# Mutations in a minibinder against a universal stress protein

The target is a universal stress protein from Pseudomonadota.

Target sequence: MYQTIMVPVDLAHADRLEKAIAAAATLSRVNAATLHFVGVTPGAPTEVARNPAAFAAKLENFAAVQGELHGVPVKAHAVVHNDVDRALDDQIKALGADLVVMASHKPGLKEFVLGSNAGHLAAHSPISVFVVR

Starting minibinder: QLDLDPAQVAVVFVIRDASGRILGVMPGPPRPPDAPITDADVERFFAFMERVKREYGLKPVTLEVVTDPADKAEAVAEARQ

Predicted starting complex, target first:
């Protein structure tokens, strides 16, 4: 039984997350678990947000929309870090997550099949990773 | 060993170890290819994952839910190797 589900979010490609979030929401309902959306930003301006506060606000709004749409409890965690893999590893520990649910990009390139972050987590995560593609 | 036609199912479930090696493959029930994943599908995925984890010593695994037609064919072909 899972209680704390981490869902990494790439806000630049949020349209690609629908299937993964739906699967995570099903797991949330079945297990009475909370979905913890984690987004990582470098701190410098990006195409998503000019600064970390703007990034956090977008992530919170995204998470709230998903929580309402799927009828599940959600939290948002904006992390300022230049290394996404390290930030995700740290958040697993900080949240006490027992499952990661994430999307994978369509095939076409090897790193694209698993995604560089999904591949890192699959190889190094202390907890199971649920990849939706 | 695995006698599965990916065109006959909407989803294929794949379990991998940390190196990416397939530990198990389970077809979903027959449904139209574009049918959404159901709560029952996810519950079966979890039960399957837990069985595979017990068999391999309860190490973390990757569970893949494969719905894209090209990806399903690739996963089945990989599992047959």
């Amino acid at each position: 039984m899972y209680q704390t589900i981490m869902v990494p979010v790439d806000l630049a490609h949020a349209d690609r997350l629908e299937k993964a979030i739906a699967a995570a929401a099903t797991l949330s309902r079945v297990n009475a678990a909370t979905l913890h959306f984690v987004g990582v930003t470098p701190g410098a301006p990006t195409e998503v947000a000019r600064n970390p506060a703007a990034f956090a606000a977008k992530l919170e709004n995204f998470a709230a929309v998903q929580g309402e749409l799927h009828g599940v409890p959600v939290k948002a965690h904006a992390v300022v870090h230049n290394d996404v893999d390290r930030a995700l590893d740290d958040q697993i520990k900080a949240l006490g997550a027992d499952l990661v649910v994430m999307a994978s990009h369509k095939p076409g390139l090897k790193e694209f099949v698993l995604g560089s972050n999904a591949g890192h987590l699959a190889a190094h995560s202390p907890i199971s990773v649920f990849v939706v593609r | 060993q695995l006698d599965l036609d990916p065109a006959q199912v909407a989803v294929v479930f794949v379990i991998r170890d940390a190196s990416g090696r397939i530990l198990g493959v389970m077809p979903g029930p027959p449904r139209p290819p574009d049918a959404p994943i159901t709560d029952a599908d996810v519950e079966r995925f979890f039960a399957f994952m837990e069985r595979v984890k017990r068999e391999y010593g309860l190490k973390p695994v990757t569970l893949e839910v494969v719905t894209d037609p090209a990806d399903k064919a690739e996963a089945v072909a990989e599992a047959r190797q």

All structures and binding effects here are computed, not measured, and may be mistaken.

## Trial 1: p.Asp39Pro and p.Val61Ile

Asp39, in the binder's first helix, hydrogen-bonds to target Thr26 and forms a salt bridge with Arg29. The binder's loop residue Val61 bonds through its backbone to target Ser128 and Val129. Engineered into the starting design, these mutations loosen predicted binding. No reliable pose emerges. Proline cannot make aspartate's polar contacts, a plausible cost, though either mutation could be responsible.

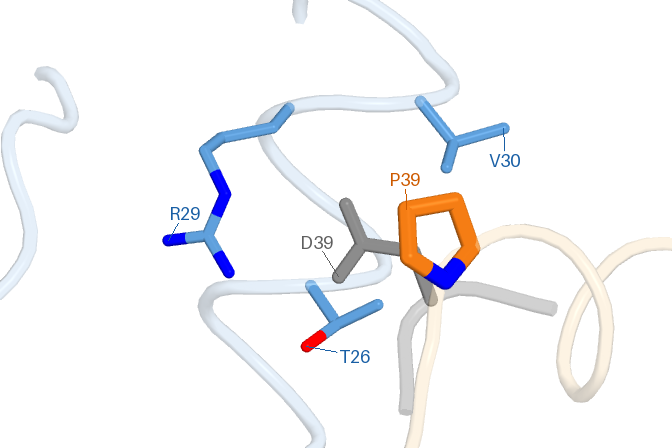
p.Asp39Pro near target Thr26 and Arg29, with the old side chain gray, the new one orange and target residues blue. These views use one predicted model apiece and draw its polar contacts as dashes; the description keeps to bonds found in a majority of the models.

## Trial 2: p.Ala18Leu and p.Glu50Phe

Binder Ala18, in a loop, grazes target Ala122 and Ala123, while Glu50 in the binder's first helix hydrogen-bonds to target Tyr2. In this variant, the modelled bond with the target is weaker than in the starting design. The binder cannot be placed confidently. Losing the Tyr2 bond may matter, as may the added bulk at position 18.

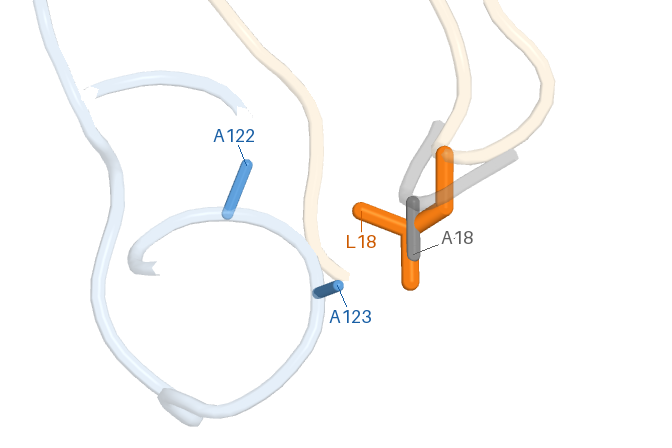
p.Ala18Leu beside target Ala122 and Ala123.

## Trial 3: p.Leu63Ile

Leu63, in the binder's third strand, pairs its backbone with target Val129 and Val131 and rests against Phe130. With isoleucine, the predicted association improves, making this the current lead. Those contacts persist, and binder Glu64 and Val65 now reach target Leu114 and Val132, respectively. A β-branched side chain favors extended backbone and probably steadies the strand pairing.

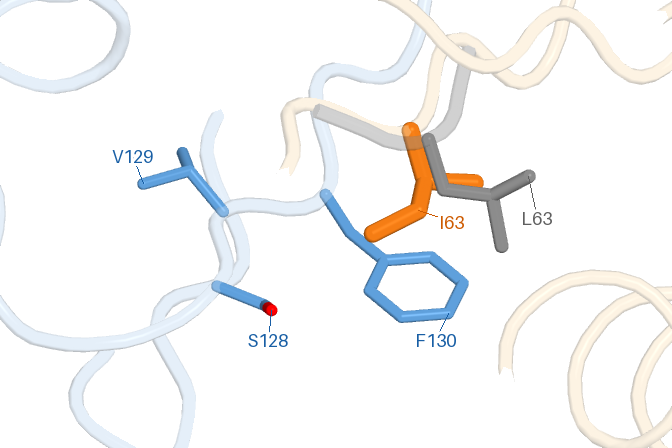
p.Leu63Ile with target Ser128, Val129 and Phe130.

## Trial 4: p.Thr62Ile

Thr62, on the same binder strand, touches target Ala122. The mutation neither helps nor hurts computed binding and is not kept. Isoleucine adds contact with target Phe112 while binder Glu64 leaves target Leu114, perhaps an even exchange.

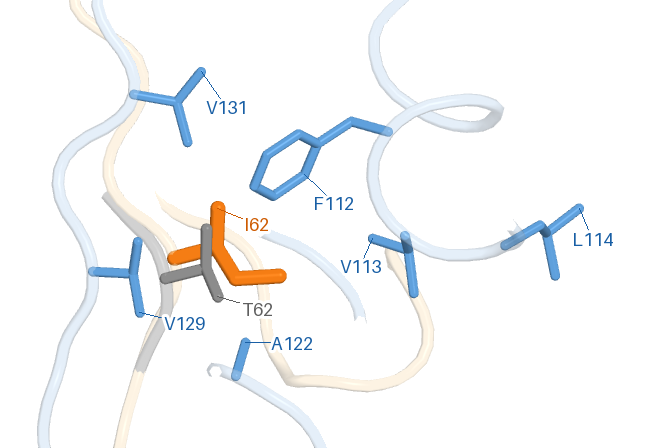
p.Thr62Ile among target Phe112, Leu114 and Ala122.

## Trial 5: p.Ile63Leu and p.Val65Asp

Binder Ile63 and Val65 pair with the target strand and lean on its Phe130, with Val65 also touching target Val132. Against the current lead, the prediction is far worse. There is no dependable pose to inspect. One mutation undoes the earlier gain, and the other probably pays to bury a charge against nonpolar residues.

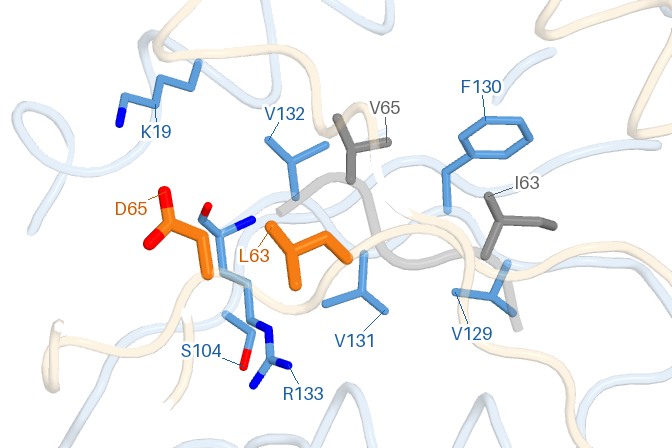
p.Ile63Leu and p.Val65Asp, superimposed on the earlier design's pose, near target Phe130 and Val132.

## Trial 6: p.Phe46Gln and p.Val65Leu

Phe46, in the binder's first helix, lies against target Tyr2 and Leu27, and binder Val65 against target Phe130 and Val132. With this pair adopted, the target is expected to be held more tightly, so both carry forward. Gln46 touches target Met1 and hydrogen-bonds to Asn31, while Leu65 keeps valine's contacts. The new polar bond or fuller hydrophobic packing could explain the gain, but the two are not separated.

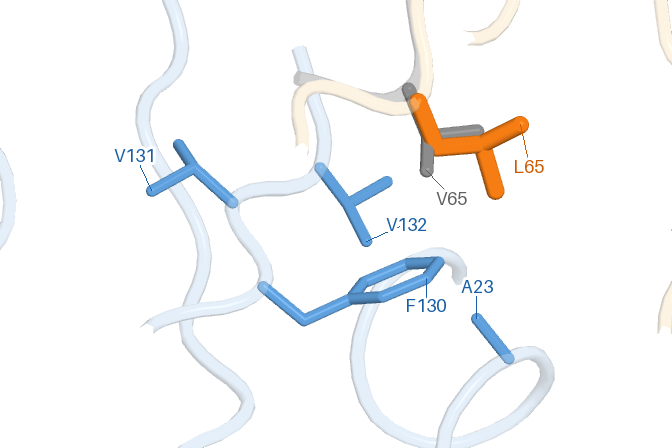
p.Val65Leu with target Ala23, Phe130 and Val132.

## Trial 7: p.Ile63Leu

Binder Ile63 still bonds to target Val129 and Val131 and contacts Phe130. Introduced alone into the current lead, the reversion loosens predicted binding. Leucine keeps the same partners, although binder Phe13 loses target Phe130 and several helix contacts shift. This again suggests a preference for β-branching, and isoleucine stays.

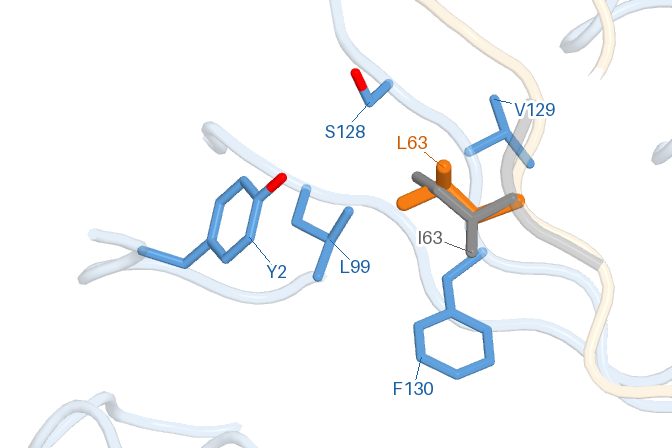
p.Ile63Leu near target Tyr2, Val129 and Phe130.

## Trial 8: p.Pro60Leu

Pro60, in the loop before the binder's third strand, sits against target Pro126 and Ile127. In the leucine variant, modelled binding is far weaker than in the current lead. Leucine touches the same residues, but binder Val61 loses its backbone bond to target Val129, suggesting that the strand pairing frays at its start.

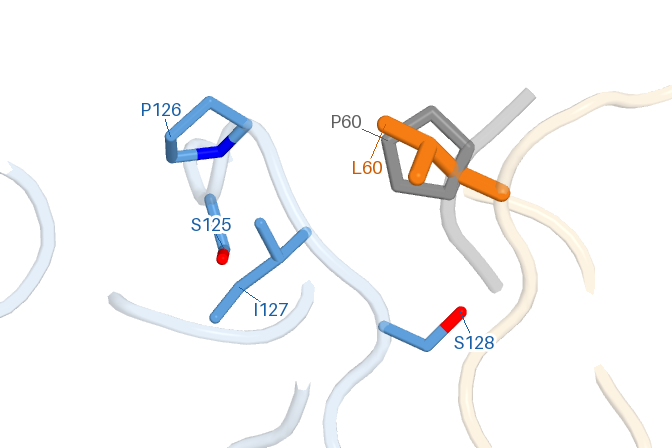
p.Pro60Leu beside target Pro126 and Ile127.

## Trial 9: p.Phe45Gly

Phe45 projects from the binder's first helix onto target Phe130. With glycine, the predicted association improves greatly, and this becomes the current lead. Gly45 hardly reaches Phe130, but binder Asp39 regains its hydrogen bond to target Thr26, and binder Ala18 settles against target Ala123. Binder Phe13 and Ile37 lose contacts. Although glycine usually destabilizes helices, removing the ring may let this one seat better.

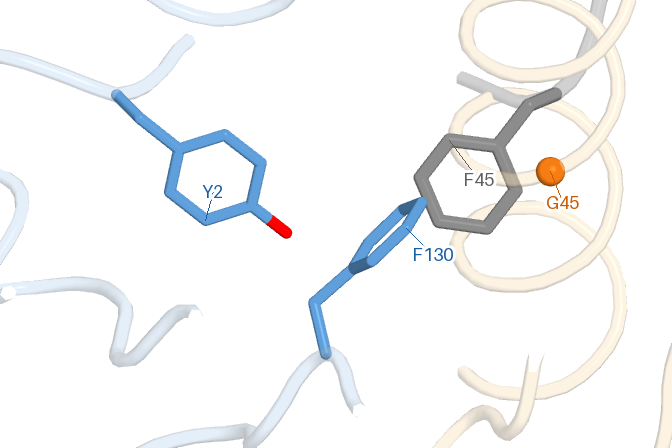
p.Phe45Gly with target Tyr2 and Phe130.

## Trial 10: p.Ala18Glu and p.Val61Pro

Binder Ala18 contacts target Ala123, and the backbone of binder Val61 bonds to target Ser128 and Val129. Together, the mutations severely hurt computed binding. Glu18 only brushes the target, and Pro61 keeps the Val129 bond but loses Ser128. Proline's missing amide hydrogen and a charge beside nonpolar residues are both plausible causes.

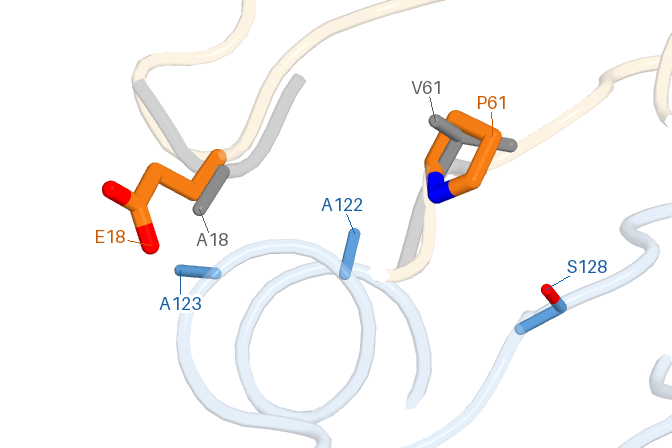
p.Val61Pro and p.Ala18Glu with target Ala122, Ala123 and Ser128.

## Trial 11: p.Glu64Lys

Glu64, in the binder's third strand, forms a salt bridge with target Arg133. Compared with the current lead, lysine is predicted to be far worse. No convincing complex results, most likely because reversing the charge turns attraction to Arg133 into repulsion.

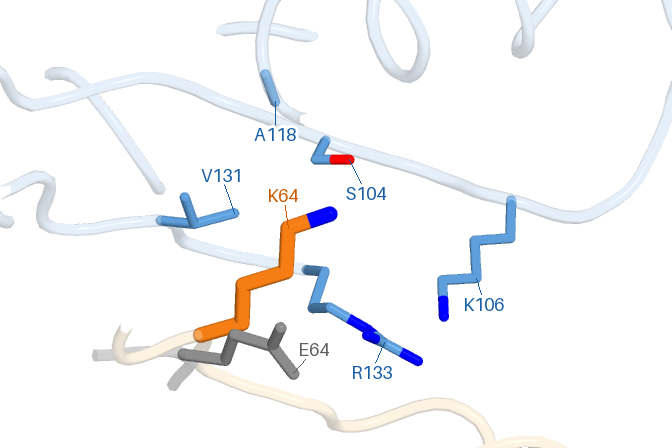
p.Glu64Lys, superimposed on the earlier design's pose, near target Lys106 and Arg133.

## Trial 12: p.Glu50Arg

Binder Glu50 touches target Met1 and hydrogen-bonds to Tyr2. Should arginine be adopted, the target is expected to be held about as tightly, so the current lead stands. Arg50 finds no lasting partner on the target, which suggests that the glutamate's contacts contribute little.

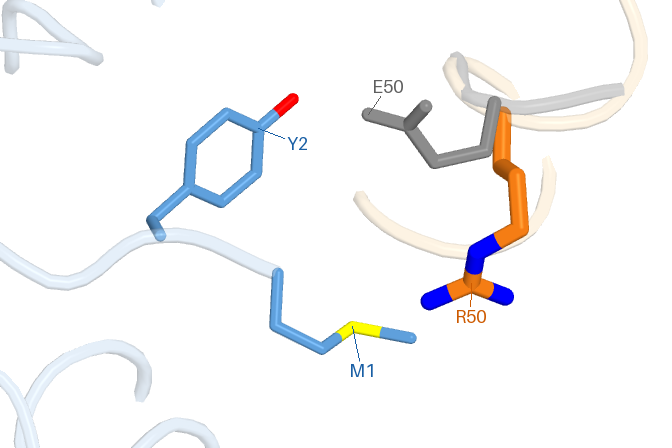
p.Glu50Arg near target Met1 and Tyr2.

## Trial 13: p.Glu43His and p.Thr62Phe

Glu43, in the binder's first helix, rests on target Val30, and binder Thr62 on target Ala122 and Val129. Built into the current lead, the pair loosens predicted binding. His43 only skims Val30, while Phe62 extends to target Ala118 and Val131. The extra packing may fail to offset the loss at Val30, or the ring may itself fit poorly.

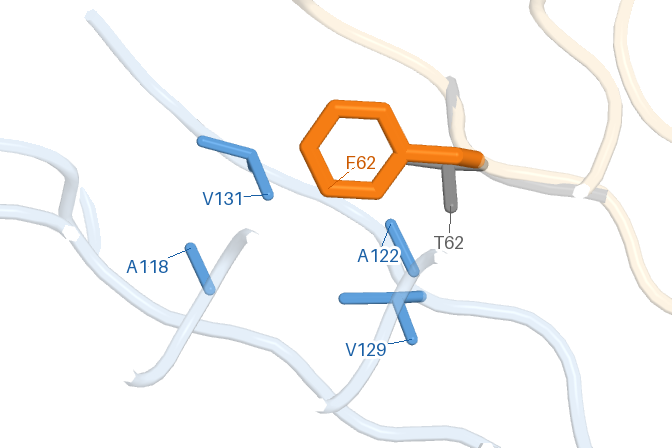
p.Thr62Phe among target Ala118, Ala122, Val129 and Val131.

## Trial 14: p.Pro60Tyr

Binder Pro60 contacts the target loop at Pro126 and Ile127. In the tyrosine variant, modelled binding is about as strong as in the current lead, which is retained. Tyr60 preserves that packing and hydrogen-bonds to the Pro126 backbone, while binder Lys53 switches from target Ser128 to Tyr2. Unlike leucine, tyrosine leaves the neighboring strand pairing intact, which may be why it is tolerated.

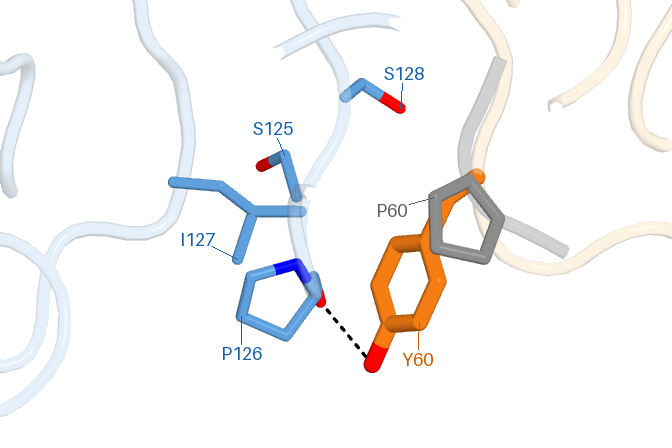
p.Pro60Tyr beside target Pro126, Ile127 and Ser128.

## Trial 15: p.Leu65Tyr

Binder Leu65 lies against target Phe130 and pairs with the backbone of Val131 and Arg133. With tyrosine, the predicted association deteriorates sharply. Tyr65 keeps these contacts and adds target Val132, so the contacts do not explain the loss. The large, polar-tipped ring may be hard to accommodate.

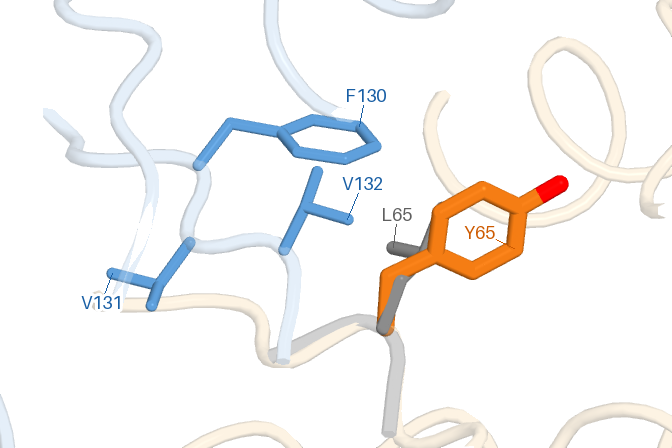
p.Leu65Tyr with target Phe130, Val131 and Val132.

## Trial 16: p.Val42Phe and p.Val66Trp

Binder Val42 nestles against Ala23, Thr26 and Leu27 of a target helix, and binder Val66, in the third strand, touches target Arg133. The combination badly hurts computed binding. Phe42 adds target Phe130 and Trp66 adds target Gly108 and Leu109, but binder Asp68 and Asp71 lose contacts with Arg133. One or both rings may push the binder out of position.

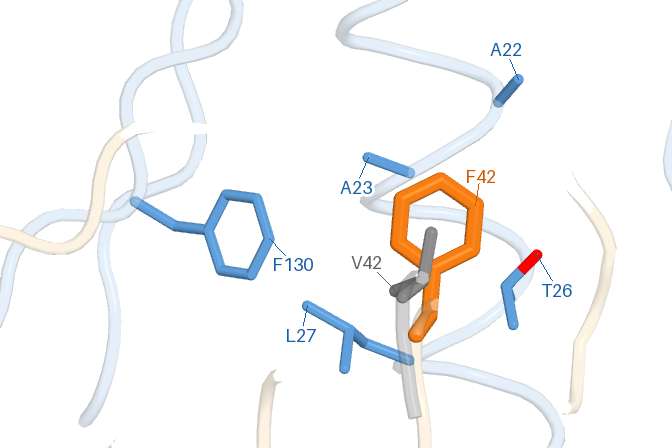
p.Val42Phe among target Ala23, Thr26, Leu27 and Phe130.

## Trial 17: p.Gly45Leu

Binder Gly45 makes only glancing contact with target Phe130. Relative to the current lead, the prediction for leucine is far worse. Leu45 reaches Phe130, but binder Asp39 loses target Thr26 and binder Ala18 loses target Ala123, recreating the arrangement seen with phenylalanine. Bulk here appears to obstruct the better seating.

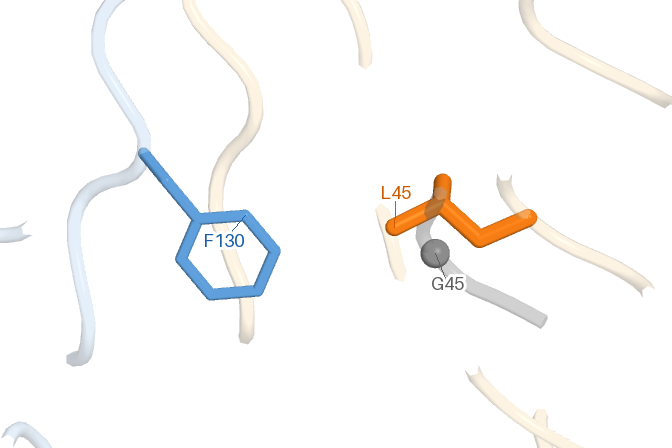
p.Gly45Leu beside target Phe130.

## Trial 18: p.Val42Leu and p.Val66Thr

Binder Val42 contacts target Ala23, Thr26 and Leu27, and binder Val66 contacts target Arg133. Were these mutations adopted, the target would be expected to be held more weakly. Leu42 trades Leu27 for target Phe130, Thr66 scarcely meets Arg133, and binder Thr67 loses its bonds to that arginine's backbone. Either mutation could be disturbing the hold on the target's terminus.

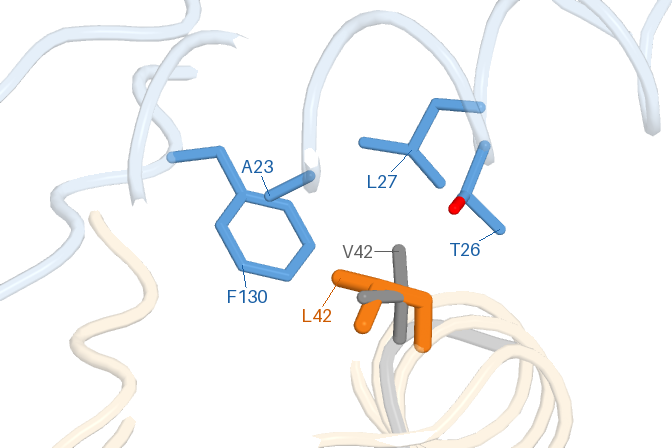
p.Val42Leu with target Ala23, Thr26, Leu27 and Phe130.

## Trial 19: p.Thr67Ser

Thr67, in the loop after the binder's third strand, hydrogen-bonds to target Lys19 and the Arg133 backbone. Engineered into the current lead, the mutation tightens predicted binding and is kept. Serine preserves these bonds, and binder Ile37 now touches Lys19. Dropping the methyl group may ease local packing while retaining the useful hydroxyl.

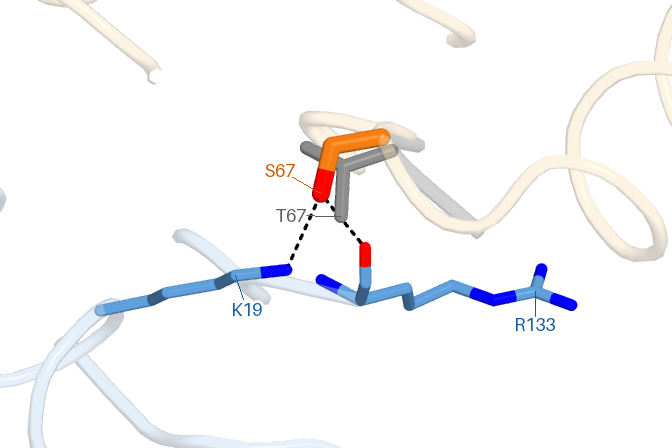
p.Thr67Ser with target Lys19 and Arg133.

## The design with p.Phe45Gly, p.Phe46Gln, p.Leu63Ile, p.Val65Leu and p.Thr67Ser

This is the best design of the series. It is predicted to bind far better than the start, with a confidently modelled interface.

Final sequence: QLDLDPAQVAVVFVIRDASGRILGVMPGPPRPPDAPITDADVERGQAFMERVKREYGLKPVTIELVSDPADKAEAVAEARQ

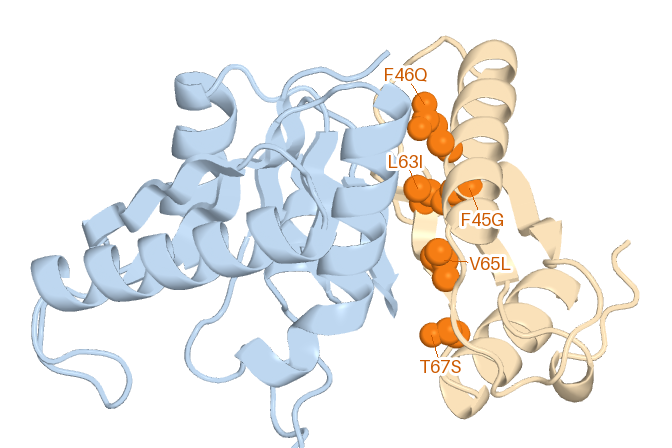
The final complex, with the target pale blue, the binder pale orange and side chains that differ from the start as orange spheres.

## What this target wants from a binder

The predictions favor a binder whose residues 61 to 68 run along the target's last strand, from Val129 to Arg133, with backbone hydrogen bonds intact. Against target Phe130, they prefer isoleucine to leucine at binder position 63, and an aliphatic residue such as leucine at 65. They also favor glutamate at 64 facing target Arg133, and serine at 67 near target Lys19.

The binder's first helix supplies the other half of the interface. The favored arrangement has Asp39 against target Thr26 and Arg29, a compact valine at 42 and, most clearly, glycine at 45. Glutamine at 46 reaches target Asn31, though its own contribution is untested. Binder positions 50, 60 and 62 tolerate arginine, tyrosine and isoleucine, respectively.

The predictions argue against bulk at 45, leucine at 60, lysine at 64 and tyrosine at 65. Proline at 39 or 61, aspartate at 65 and larger residues at 42 are also suspect, but appear only in paired mutations. Added packing alone is a poor guide, since several larger side chains touch more of the target in variants predicted to bind less well.